Designing a minibinder for a Lactococcus GtfA domain protein

The target is the GtfA extended beta-sheet meander domain-containing protein of Lactococcus lactis subsp. cremoris, or possibly one domain of it.

Target sequence: MAQNIGFEDDEIIWLYQSFTDVRISPTTFSVKDLEKEITFTIKEKKASTNSVTYISEENGIRLMAYLDKVATDKVYKTELLVNGKLIQRDYYTYVKTFSEYFKPVDNSARLFQRRFFNDNGSVAYEELLNTRIAS

Starting binder sequence: NEIILDYKFIPYDLNGVTPKEPVVIEVSGKSKEEVAKKLRKMIKEIKKEDLNDPDIKFRLKALKRALALVLQ

Structure prediction before any mutation:
């Protein structure tokens, strides 16, 4: 794959194209754009080869931003952790395309919701997965 | 114990605030593998219907999505 387009799954691309007005596009969402959206007080910013991690001053929040390998100031994916647990993953083209939400199960993260966005940030559709045990 | 998968695909109106009628898929089984097997059977059965019908096409995609999520 020569460039990031904000999707990792062909079925999600089809759903996205069918139900939103956002165009499939190379990622142009920048680290600067991301930083404008951060709502927690940043204690530390750690840069590495293909990522930047923002660590909160309080409350155990960590945001990891994954950078495009060619345009290294562009963010195609973020992961938000609270107390070491993945709770949210966001994907970006020129805007946020969709979010994935997780809940902790047996020391791992279980995806239970996806939310897909129109160009203006409104919700176009969502998926909800609830897996439960009946006794 | 029994595992119950409840998958919903919920489109929204143009303003992104009001949800529309969801497509709902509910499947149960003793394991994720049994639930996946039932979903594959449902996919096979729906492919026998008119795939040019938008409602059938839409439900097929929802079933495939549910299967992918169960197998994660």
């Amino acid at each position: 794959m020569a460039q990031n387009i904000g999707f990792e799954d062909d079925e999600i691309i089809w759903l996205y194209q069918s139900f939103t007005d956002v165009r499939i596009s190379p990622t142009t969402f920048s680290v600067k754009d991301l930083e404008k959206e951060i709502t927690f007080t940043i204690k530390e910013k750690k840069a590495s080869t293909n990522s930047v991690t923002y660590i909160s001053e309080e409350n155990g929040i960590r945001l990891m931003a994954y950078l495009d390998k060619v345009a290294t100031d562009k963010v195609y994916k973020t992961e938000l952790l609270v107390n070491g647990k993945l709770i949210q993953r966001d994907y970006y083209t020129y805007v946020k395309t969709f979010s994935e939400y997780f809940k902790p199960v047996d020391n791992s993260a279980r995806l239970f919701q996806r939310r897909f966005f129109n160009d203006n940030g409104s919700v176009a559709y969502e998926e909800l997965l609830n897996t439960r045990i009946a006794s | 114990n029994e595992i119950i998968l409840d998958y919903k695909f919920i489109p929204y109106d143009l303003n992104g605030v009001t949800p529309k009628e969801p497509v709902v898929i509910e499947v149960s089984g003793k394991s994720k593998e049994e639930v996946a097997k039932k979903l594959r059977k449902m996919i096979k059965e729906i492919k026998k219907e008119d795939l040019n019908d938008p409602d059938i096409k839409f439900r097929l995609k929802a079933l495939k999505r549910a299967l992918a999520l169960v197998l994660q």

All structures and binding effects described here are predicted by computation, and none has been measured.

Trial 1. K8A, in the binder's first strand, is predicted to weaken binding relative to the starting design, our first incumbent. Lysine and alanine make the same backbone hydrogen bond to target L128, as befits a pairing between strands, which uses main-chain atoms. Elsewhere, binder D6 gains a salt bridge to target R132, and binder K61 loses one to target E11. These contacts do not clearly explain the result, though alanine's lower preference for strands may contribute.

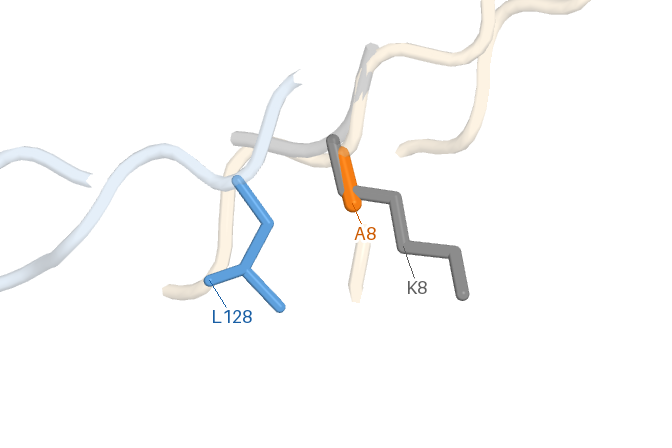
K8A beside target L128, with the old side chain in gray, the new one in orange and the target in blue. These views use one predicted model apiece and draw its polar contacts as dashes; the description keeps to bonds found in a majority of the models.

Trial 2. I4S ranks worse than the incumbent. Binder I4, also in the first strand, hydrogen bonds through its backbone to target R132 and rests its side chain against target R132 and A134. Serine keeps the hydrogen bond but gives up the packing. The likely cost is that nonpolar contact is lost and nothing is gained in exchange.

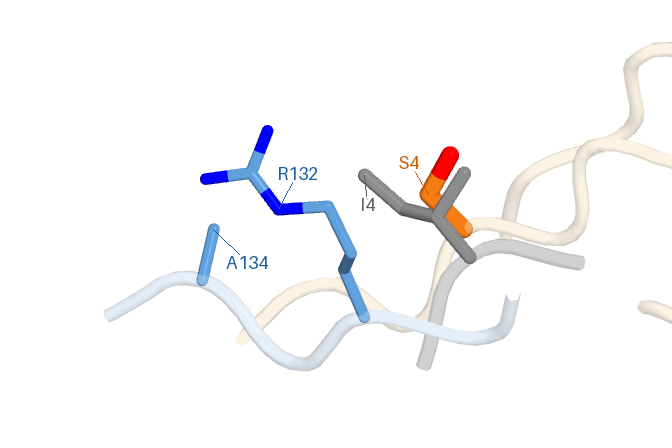
I4S with target R132 and A134.

Trial 3. L69V leaves predicted affinity about the same. This position lies in the binder's second helix, where leucine touches target L129, and the shorter valine still reaches it. Binder K8 picks up contact with target L128, while the salt bridge from binder K61 to target E11 disappears. A smaller aliphatic residue seems adequate here, but with no advantage the incumbent stays.

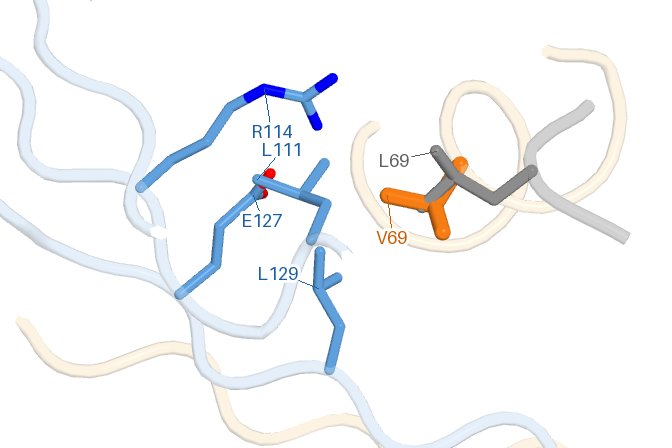
L69V among target L111, R114, E127 and L129.

Trial 4. With I4V, the prediction is essentially unchanged and the incumbent holds. Valine retains the backbone bond and the packing with target R132, losing the contact with target A134, which therefore seems dispensable. The bridge between binder K61 and target E11 is again absent at no apparent cost, so its loss is a poor explanation for trial 1.

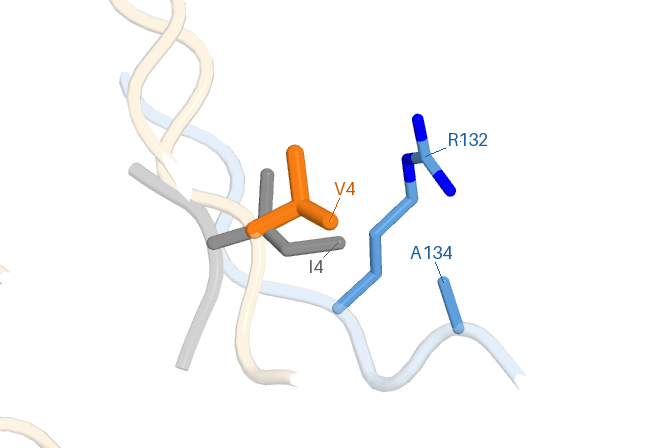
I4V with target R132 and A134.

Trial 5. Y7R comes out far behind in the prediction. Binder Y7, on the first strand, hydrogen bonds to target E127 and lies against both E127 and L129. Arginine might seem a natural partner for a glutamate, but the variant cannot be placed reliably on the target. We have no new contacts to interpret and can say only that this incumbent tolerates the substitution poorly.

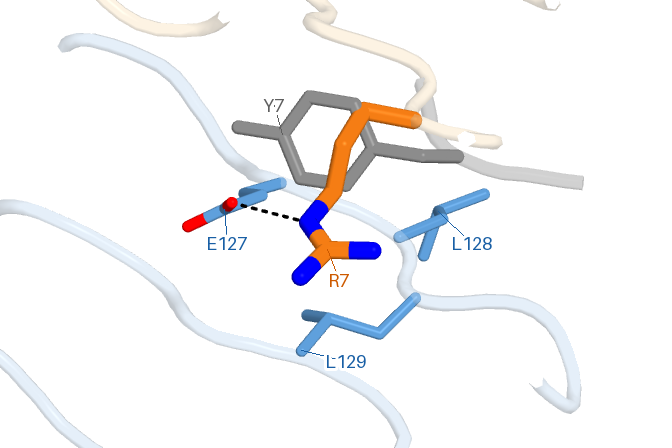
Y7R near target E127, L128 and L129.

Trial 6. K8L ranks level with the incumbent and is not adopted. The backbone bond to target L128 persists, binder D6 gains a salt bridge to target R132, and binder Q72 meets target R110. Leucine removes the positive charge just as alanine does, yet carries no penalty. We can infer that side-chain length or strand preference matters more than charge at position 8.

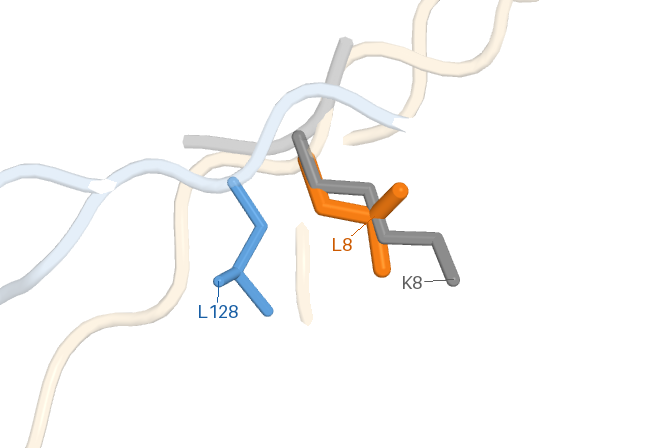
K8L beside target L128.

Trial 7. F9Y is expected to reduce affinity. Binder F9 projects from the first strand into a hydrophobic patch formed by target L15, F19 and Y125. Tyrosine keeps contact with Y125 alone. It differs only by a hydroxyl, but that polar group probably suits these nonpolar surroundings poorly and keeps the ring from settling against the leucine and phenylalanine.

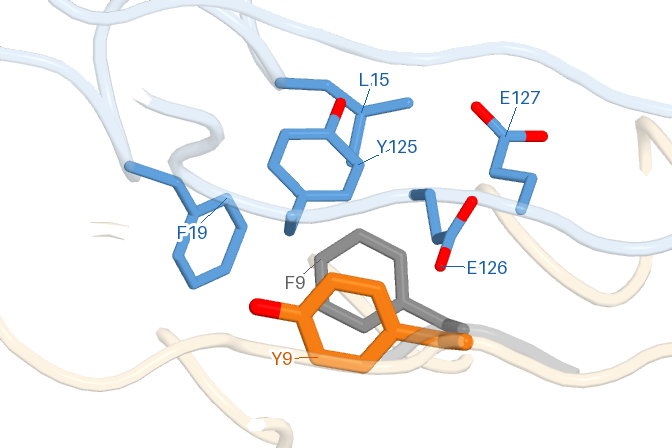
F9Y among target L15, F19, Y125, E126 and E127.

Trial 8. K61F is predicted to bind more tightly and becomes the incumbent. In the binder's second helix, K61 forms a salt bridge with target E11 and touches target W14. Phenylalanine gives up the bridge and packs against both W14 and L15. Binder Q72 also meets target R110, although binder K32 comes near that same positive charge. Covering more hydrophobic surface plausibly outweighs a salt bridge that already appears expendable.

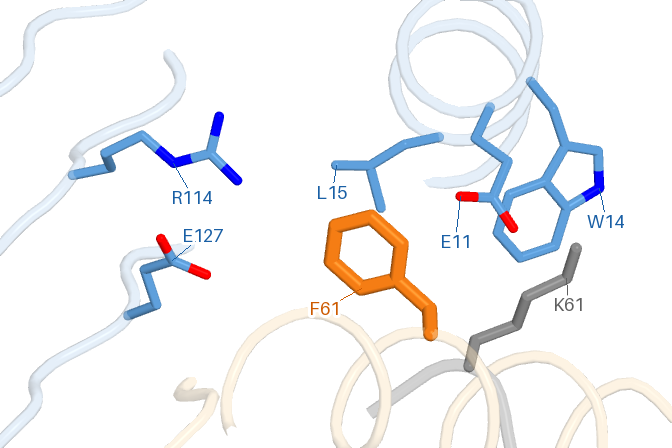
K61F among target E11, W14, L15, R114 and E127.

Trial 9. E2A ranks worse than the new incumbent. Position 2 lies in the binder's N-terminal loop, and both residues make a backbone hydrogen bond to target A134. The only contact lost is far along the chain, between binder Q72 and target R110. The contacts offer no convincing reason for the decline, and E2 stays.

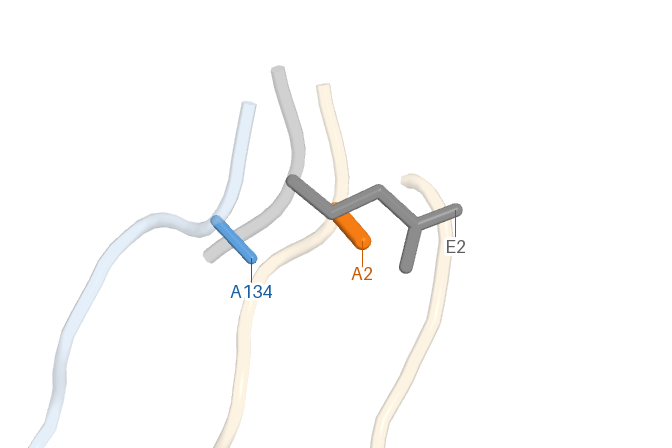
E2A beside target A134.

Trial 10. I4G is expected to enhance affinity, and it joins K61F in the incumbent. Glycine keeps the backbone bond to target R132 while shedding isoleucine's packing, and the binder shifts its pose. The backbone bond to target A134 passes from binder E2 to N1, E2 settles against target T131, and binder I3 gains a backbone bond to target R132. In exchange, binder Y7 loses its hydrogen bond to target E127, and binder I10 its side-chain contact with target E126. Glycine usually disfavors strands, but here its flexibility and lack of a side chain probably allow an arrangement that serine and valine do not reach.

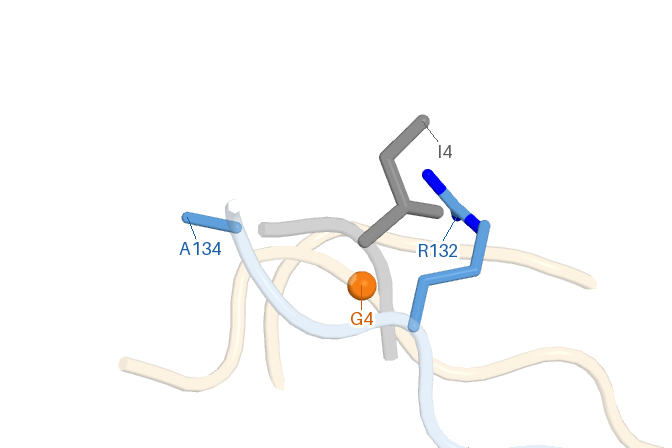
I4G with target R132 and A134.

Trial 11. K8A, now made in the K61F+I4G incumbent, is predicted to weaken binding greatly. In this pose the lysine packs against target L128 as well as bonding to its backbone, and alanine preserves only the bond. The binder shifts, the new contacts of its residues 1 to 3 vanish, and the earlier bonds from binder E2 to target A134 and binder Y7 to target E127 return. The lysine's long hydrocarbon stem may help hold the strand in its new position.

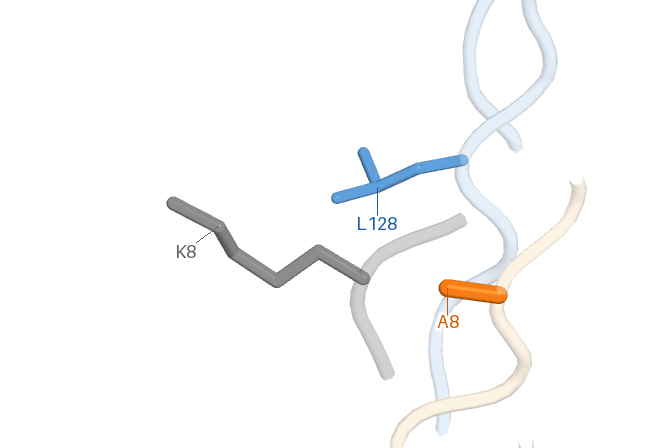
K8A beside target L128.

Trial 12. Y7R this time produces no appreciable change in predicted binding, so tyrosine stays. The incumbent's Y7 lies against target E127 and L129 without a hydrogen bond. Arginine forms a salt bridge to E127, keeps contact with L129 and hydrogen bonds to the backbone of target N130, while binder L5 loses contact with L129. Gains and losses apparently balance. Comparison with trial 5 shows how strongly a substitution's effect can depend on the design that receives it.

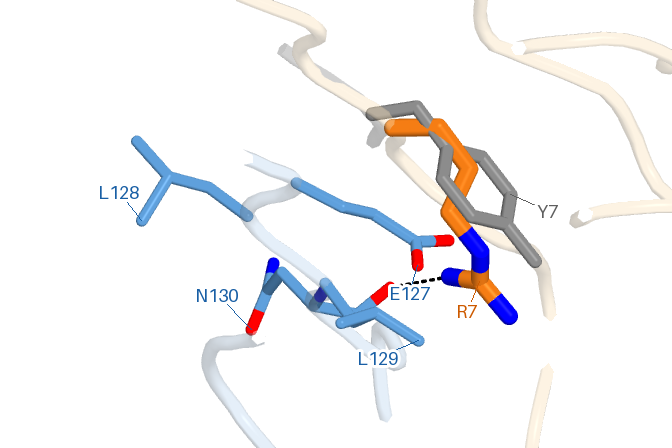
Y7R near target E127, L128, L129 and N130.

Trial 13. D6Y ranks far worse. Binder D6, in the first strand, bonds to target N130 through both backbone and side chain, and it packs and forms a salt bridge with target R132. Tyrosine retains only the backbone bond. The pose shifts, and binder residues 1 to 3 again lose the contacts acquired with I4G. A short, acidic side chain seems well matched to this asparagine and arginine, whose interactions a bulky neutral ring does not reproduce.

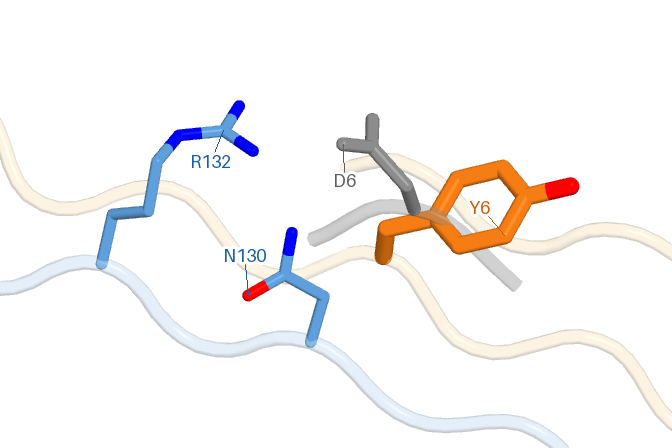
D6Y with target N130 and R132.

Trial 14. For F9N, the prediction is much weaker binding. The incumbent's F9 rests against target Y125 and E127. Asparagine touches and hydrogen bonds to Y125 but leaves E127. The binder moves, bringing its F58 against target F19 and Y125 and its F61 against target E11, while the N-terminal contacts gained with I4G are lost. Together with F9Y, this suggests that position 9 needs a large nonpolar side chain, for which a new hydrogen bond is a poor replacement.

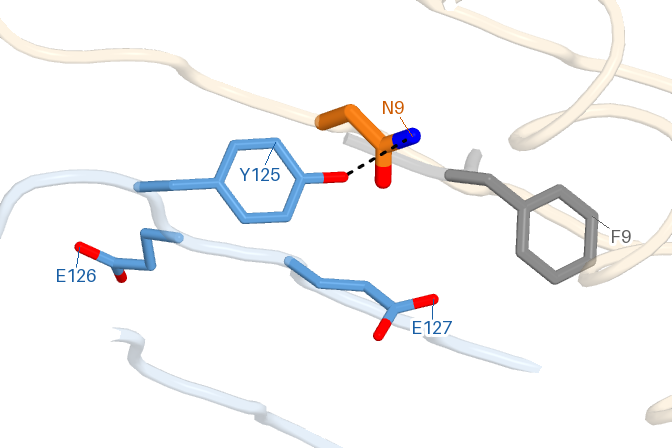
F9N with target Y125, E126 and E127, showing the old binder laid onto the new pose.

Trial 15. L69Y is expected to reduce affinity sharply. In the current pose, binder L69 sits among target F19, F116, Y125 and E127. Tyrosine instead touches target L15, R114 and E127 and hydrogen bonds to the latter two, abandoning the aromatic cluster. The backbones of binder A62 and A66 also lose their hydrogen bonds to target Y125. Since valine is tolerated in the earlier pose, the likely problem is tyrosine's bulk and polar tip, which may unseat the helix.

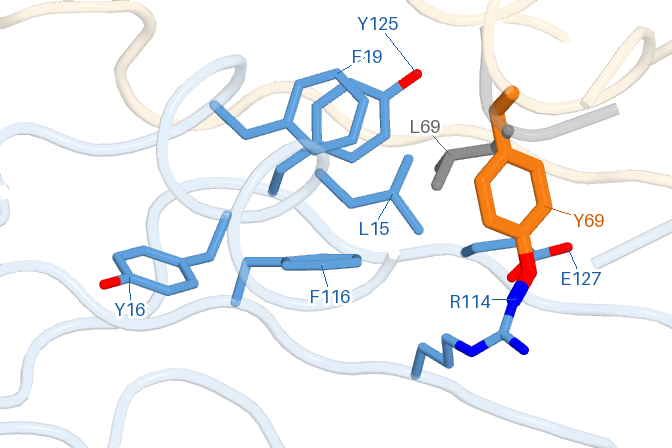
L69Y among target L15, Y16, F19, R114, F116, Y125 and E127.

Trial 16. G4A falls far behind the incumbent in the prediction. Alanine keeps the backbone bond to target R132 and adds packing against it, but the pose shifts. Binder residues 1 to 3 lose the contacts that came with glycine, and binder E2 and Y7 resume their earlier hydrogen bonds. Even a methyl group seems enough to disfavor the arrangement that glycine permits.

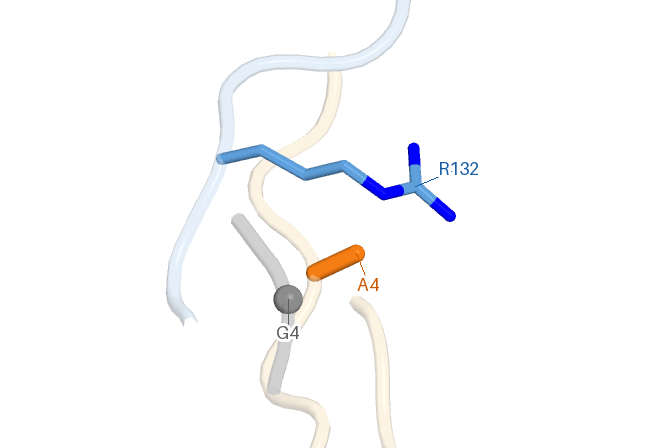
G4A beside target R132.

The best design overall is K61F+I4G, which ranks far better than the start and has a confidently predicted interface.

Final binder sequence: NEIGLDYKFIPYDLNGVTPKEPVVIEVSGKSKEEVAKKLRKMIKEIKKEDLNDPDIKFRLFALKRALALVLQ

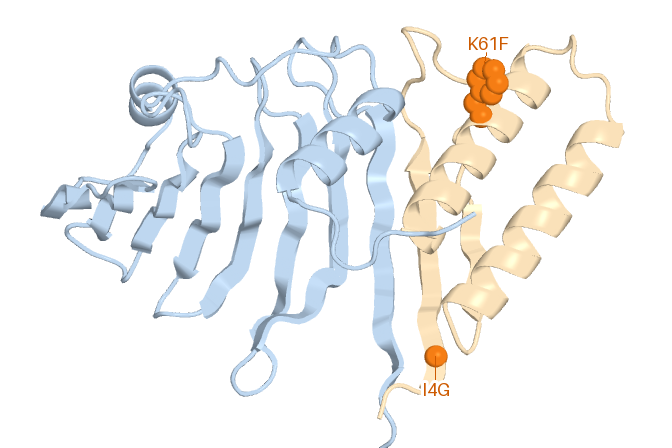
The whole final complex, with the target in pale blue, the binder in pale orange and the side chains that differ from the start as orange spheres.

For this target, the predictions favor a binder strand paired backbone to backbone along target residues 124 to 134. Glycine at binder position 4 supports the preferred pose, aspartate at 6 engages target N130 and R132, and a long side chain at 8 covers target L128. Position 9 favors phenylalanine against target Y125, while position 7 accepts tyrosine or arginine in the final design. Binder Y12 and D13 extend the contact to target A124, E126 and N118, though neither is varied in these trials.

On the binder's helix, the predictions favor a compact aliphatic residue at 69, where leucine meets target F19, F116 and Y125. Phenylalanine at 61 helps when introduced, but it makes no direct contact in the final pose, so its role there is uncertain. The changes to avoid are alanine at 2 or 8, alanine or serine at 4, tyrosine at 6 or 69, and polar groups at 9. Above all, the predictions disfavor changes that disturb the N-terminal pairing with target R132 and A134, even when they add contacts elsewhere.